Side-chain variants of a minibinder against an SCP2 domain protein

The starting design was a helical minibinder of 76 residues, set against a largely helical, methionine-rich surface of an SCP2 domain-containing protein from Myxococcia. All structures and binding effects described here are model predictions, and experiments might show something different.

Target sequence: MKSVAEFFEKFEKRAAENTDAATAPNAVYQFNITGDGGGEWNLDLKKGKTSEFVSTGTHGSPGATITVSAEDWLGMINGSLNPMQAFMSGKIKIEGDMTLAMSLQQVMNLAQD

Starting binder sequence: SEKERDEEIFKEFKKLAAVLSIMGGPKSDFLELYDFYIPMFSGEMAKKKDKLKEEAEAFGDRDQEKAKKLFKEIEN

The binder's first helix lay across a nonpolar stretch of the target. From it, Lys14 and Lys15 rested on target Met98, Leu16 and Val19 on Phe87, Ile22 on Ile66 and Leu104, and Met23 on Trp73 and Ile77, among other neighbors. On one flank, binder Glu32, Phe36 and Tyr37 of the second helix covered target Met84 and Met88. On the other, binder Phe59, Arg62, Gln64 and Phe71 gathered around target Met102 and Gln105. Each design below carried one mutation and was compared with the parent, meaning the best design up to that point.

Ala18Gln was predicted to be very harmful. In the parent, this alanine of the first helix only grazed target Ile94, Met98, Ala101 and Met102. With glutamine there, the binder could not be placed reliably, so no new contacts could be read. A likely explanation is that the longer, polar side chain had too little room among these nonpolar residues.

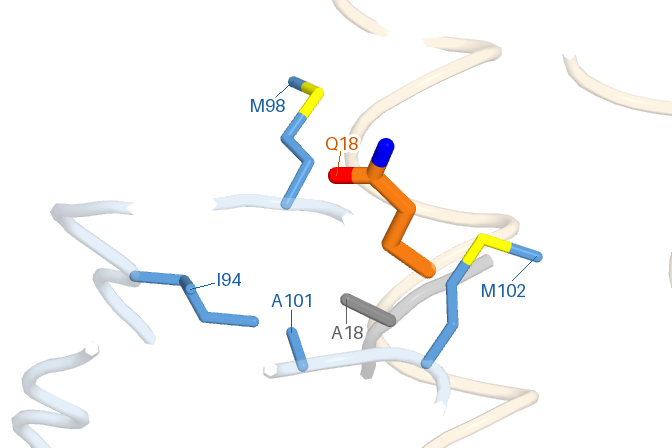
Ala18Gln is shown with the old side chain in gray, the new one in orange, and target Ile94, Met98, Ala101 and Met102 in blue. Here and below, any dashes link polar atoms that lie close in one sampled model; the text goes by what most predictions agree on, which may be fewer bonds.

Ile22Tyr scored far below the parent. The isoleucine, late in the first helix, had nestled among target Ile66, Ala101, Leu104 and Met108, whereas the tyrosine design had no dependable placement. Such a site suits a branched hydrocarbon, and it probably could not accept a long, rigid ring tipped with a hydroxyl group.

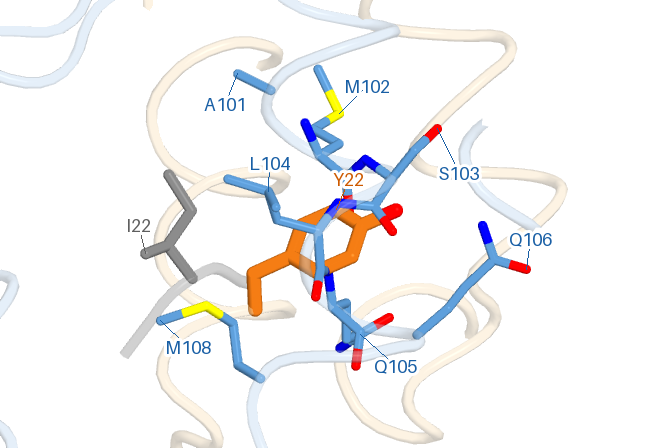
The Ile22Tyr variant is laid onto the parent's pose, beside target Ala101, Leu104, Gln105 and Met108.

Leu16Arg was predicted to be harmful. Leucine at this first-helix position lay against target Met84 and Phe87. Arginine kept both and reached Met88, and binder Leu20 came onto Met84. However, binder Lys14 lost target Met102, Val19 lost Ile92, and Glu32 lost Met84. A long, charged side chain on this nonpolar patch may have unsettled the surrounding packing.

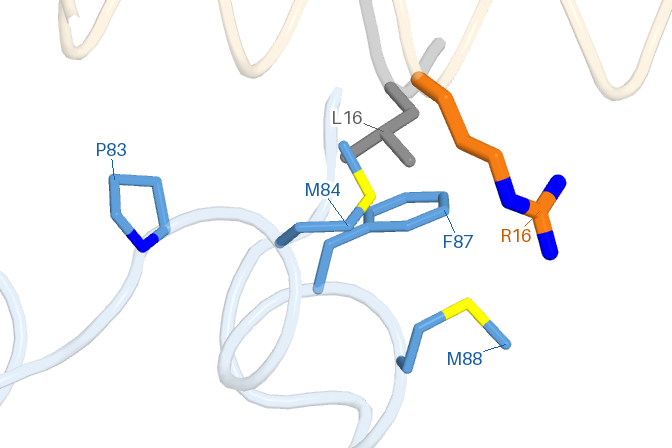
Leu16Arg is shown with target Pro83, Met84, Phe87 and Met88.

Lys15Gln scored about level with the parent and was not carried forward. Glutamine leaned from the first helix onto target Phe87 and Met98 just as lysine had. This suggests that the contact relied on the hydrocarbon stem of the side chain and had little need of the positive charge.

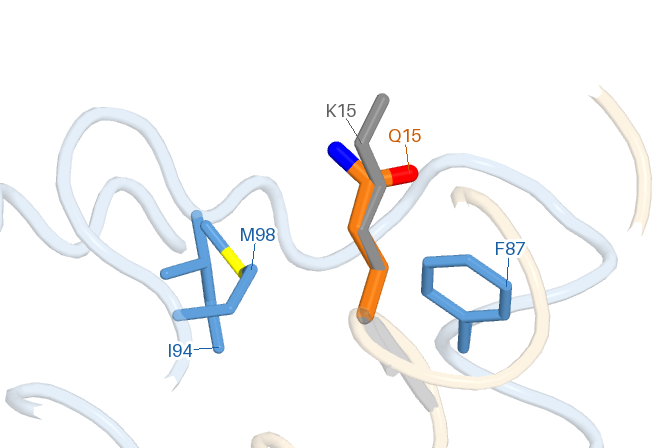
Lys15Gln is shown beside target Phe87, Ile94 and Met98.

Lys15Trp, at the same position, scored below the parent. Tryptophan retained target Phe87 and Met98 and extended to Ile94 and Glu95, but binder Lys14 parted from target Met102 and binder Ile22 from Ile66. The bulky ring may have made its local gains by shifting the rest of the helix.

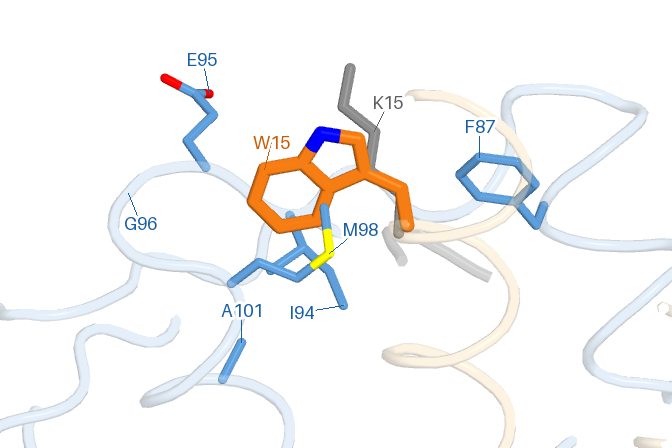
Lys15Trp is shown among target Phe87, Ile94, Glu95 and Met98.

Phe59Tyr, in the third helix, was predicted to be harmful. Both residues rested on target Met102 and formed a hydrogen bond from their backbone to Gln105. Elsewhere, binder Leu20 gained target Pro83 and Met84, while binder Lys14 lost Met102. The added hydroxyl found no target partner, but the contacts did not clearly explain the decline.

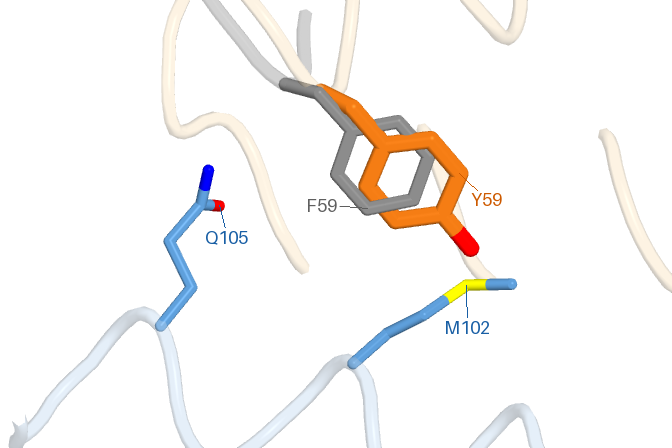
Phe59Tyr is shown next to target Met102 and Gln105.

Glu12Arg was predicted to be harmless, but it offered no gain and was not kept. Glutamate and arginine alike merely brushed target Phe87 from the first helix. Reversing the charge probably mattered little because the position lay at the rim of the interface.

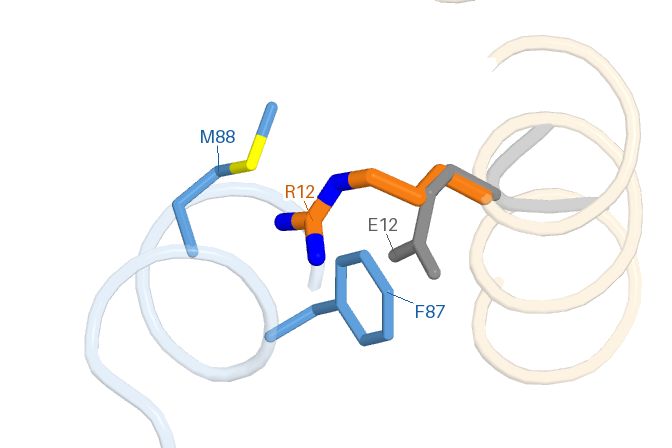
Glu12Arg is shown with target Phe87 and Met88.

The Tyr37Gln design scored below the parent. Tyrosine in the second helix had covered target Met88, whereas glutamine made no lasting contact with the target, and binder Glu32 also came away from Met84. Aromatic rings pair well with the polarizable side chain of methionine, and a smaller, polar amide was presumably a poor substitute.

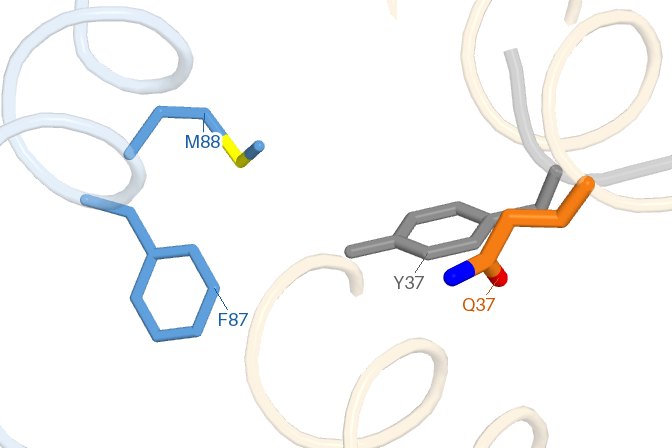
Tyr37Gln is shown near target Phe87 and Met88.

Arg62Asn, in the loop between the third and fourth helices, was predicted to be harmful. Both residues lay against target Gln105, so the contacts left the result unexplained. The shorter side chain or the loss of charge could have contributed.

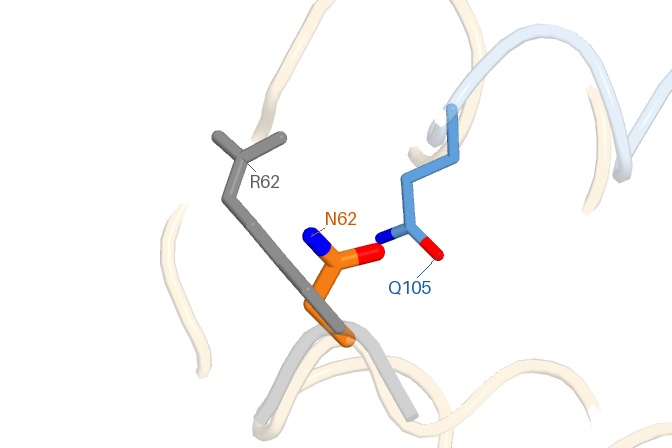
Arg62Asn is shown beside target Gln105.

Ser21Thr scored much the same as the parent and was set aside. Threonine kept serine's contacts from the first helix to target Met102 and Gln105, and its backbone added a hydrogen bond to Gln105. Binder Ala18 gained target Met102, and Leu20 gained Pro83 and Met84. Against this, binder Lys14, Val19 and Ile22 lost target Met102, Phe87 and Ile66, respectively. The gains and losses may simply have cancelled.

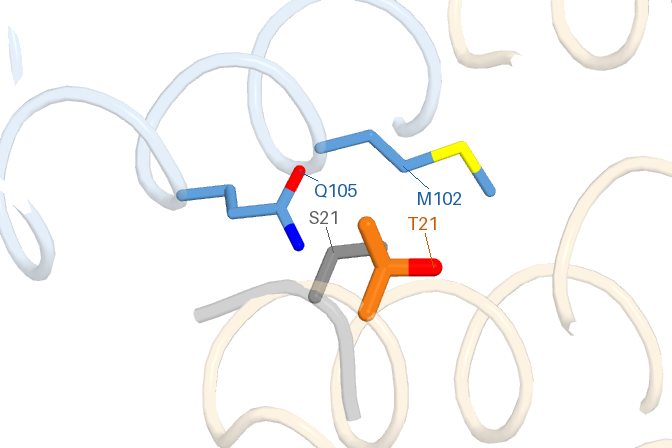
Ser21Thr is shown with target Met102 and Gln105.

Lys15Val was predicted to be neutral, and the starting design remained the parent. Valine, although short and uncharged, touched target Phe87 and Met98 as lysine did. Taken with the glutamine and tryptophan designs, this suggested that a modest amount of hydrocarbon was enough here and that a large ring was too much.

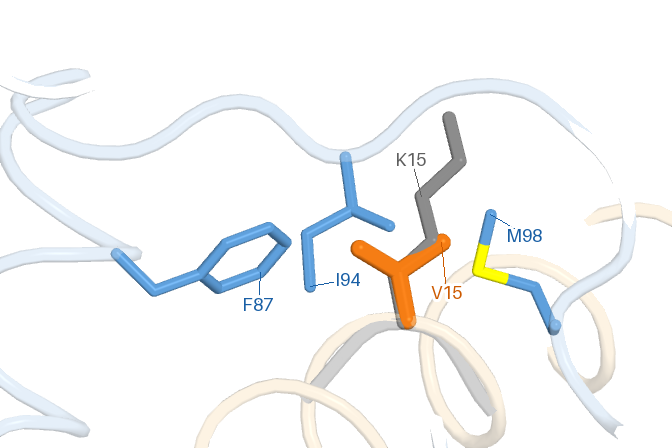
Lys15Val is shown against target Phe87, Ile94 and Met98.

Gly24Gln was predicted to be helpful, and this design became the parent. Glycine, in the loop after the first helix, had made no persistent contact with the target. Glutamine formed a hydrogen bond to the backbone of target Gln105 and lay against Met108. The gain probably came from putting an idle position to use, since glutamine offers both an amide for hydrogen bonding and methylene groups for packing.

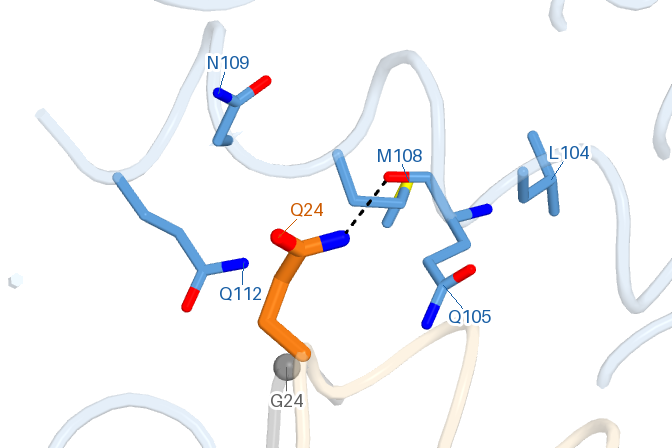
Gly24Gln is shown with target Leu104, Gln105, Met108, Asn109 and Gln112.

Val19Tyr, made with Gln24 in place, scored far below the new parent. Valine had fitted from the first helix against target Pro83, Phe87, Ile92 and Ile94. Tyrosine exchanged Ile94 for Met76 and formed a hydrogen bond to the backbone of Pro83. Meanwhile, binder Ile22 lost target Met108 and binder Met23 lost Ile77. The large ring seems to have disturbed its neighbors' packing, at a cost that the hydrogen bond did not repay.

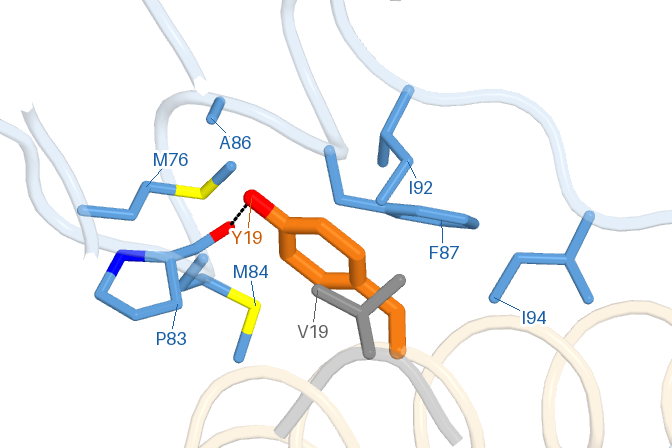
Val19Tyr is shown among target Met76, Pro83, Phe87, Ile92 and Ile94.

Leu16Phe was predicted to be harmful. Phenylalanine kept leucine's contacts with target Met84 and Phe87 and added Met88. Binder Leu20 gained Met84, but binder Phe36 lost Met88. Arginine had also stretched to Met88 and scored lower, so excess size is a more economical explanation for the two results than charge.

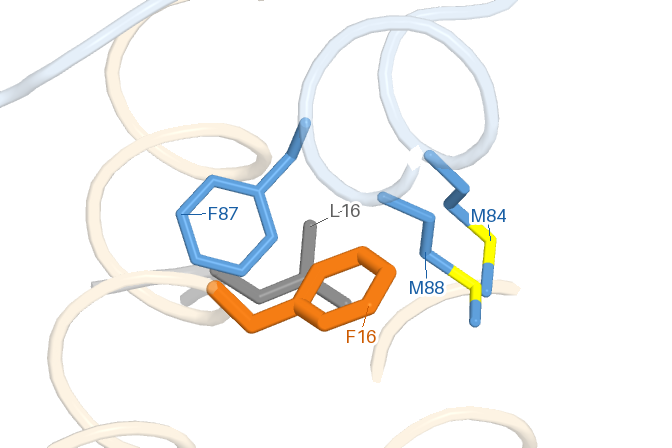
Leu16Phe is shown beside target Met84, Phe87 and Met88.

Phe59Leu scored above the parent and was carried forward together with Gln24. Leucine preserved both the packing against target Met102 and the hydrogen bond from the binder's backbone to Gln105, so no new contact accounted for the gain. Because leucine ranked above phenylalanine, and phenylalanine above tyrosine, a smaller nonpolar side chain may have settled more easily against the methionine.

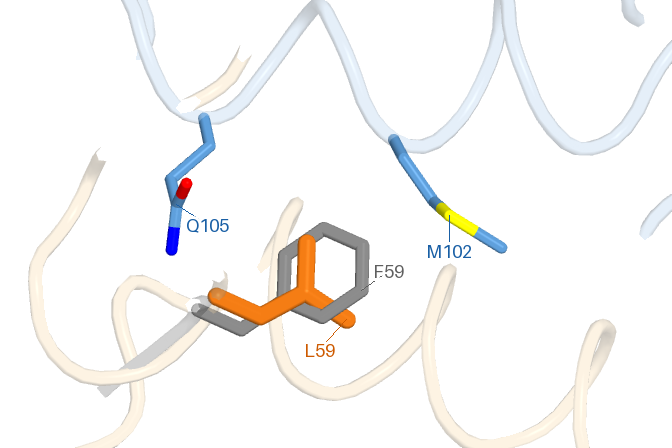
Phe59Leu is shown with target Met102 and Gln105.

Val19Leu was predicted to be harmless but no improvement, so valine was retained. Leucine kept target Pro83, Phe87 and Ile92 and traded Ile94 for Met76. Tyrosine had made the same trade, which suggests that its large penalty arose from its bulk or its hydroxyl group more than from the loss of Ile94.

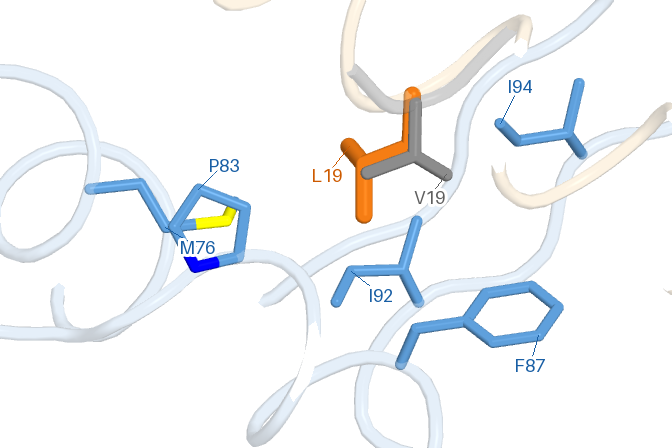
Val19Leu is shown with target Met76, Pro83, Phe87, Ile92 and Ile94.

The best design overall was Gly24Gln/Phe59Leu. It scored far above the starting design, and its interface was predicted with confidence.

Final binder sequence: SEKERDEEIFKEFKKLAAVLSIMQGPKSDFLELYDFYIPMFSGEMAKKKDKLKEEAEALGDRDQEKAKKLFKEIEN

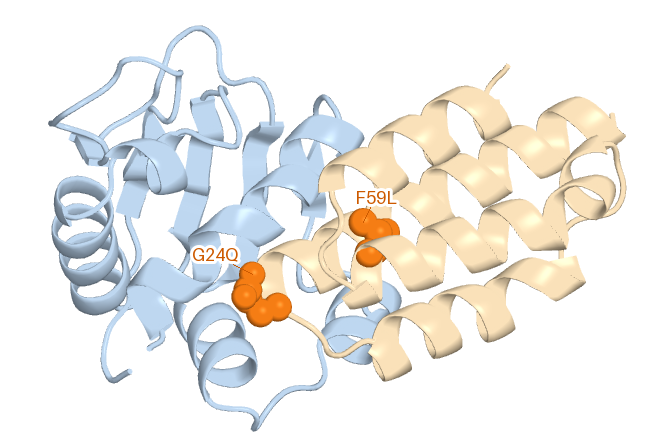
The whole final complex is shown with the target in pale blue, the binder in pale orange, and the Gly24Gln/Phe59Leu side chains as orange spheres.

Against this target, the predictions favored a first helix bearing nonpolar side chains of closely matched size: leucine at binder position 16, alanine at 18, valine or leucine at 19, and isoleucine at 22. Binder Met23 extended this surface to target Trp73 and Ile77, although it was never varied. On the flanks, they favored the ring of binder Tyr37 over target Met88, a compact leucine at 59 against Met102, arginine at 62 beside Gln105, and glutamine at 24 to reach Met108 and the backbone of Gln105. Binder positions 12, 15 and 21 allowed some latitude.

The changes to avoid, by the same predictions, were glutamine at binder positions 18 and 37, arginine at 16, asparagine at 62, and aromatic rings at 15, 16, 19, 22 and 59. Several larger side chains touched more of the target and still scored lower, so added reach was best sought at an unused position, where it need not disturb the existing packing.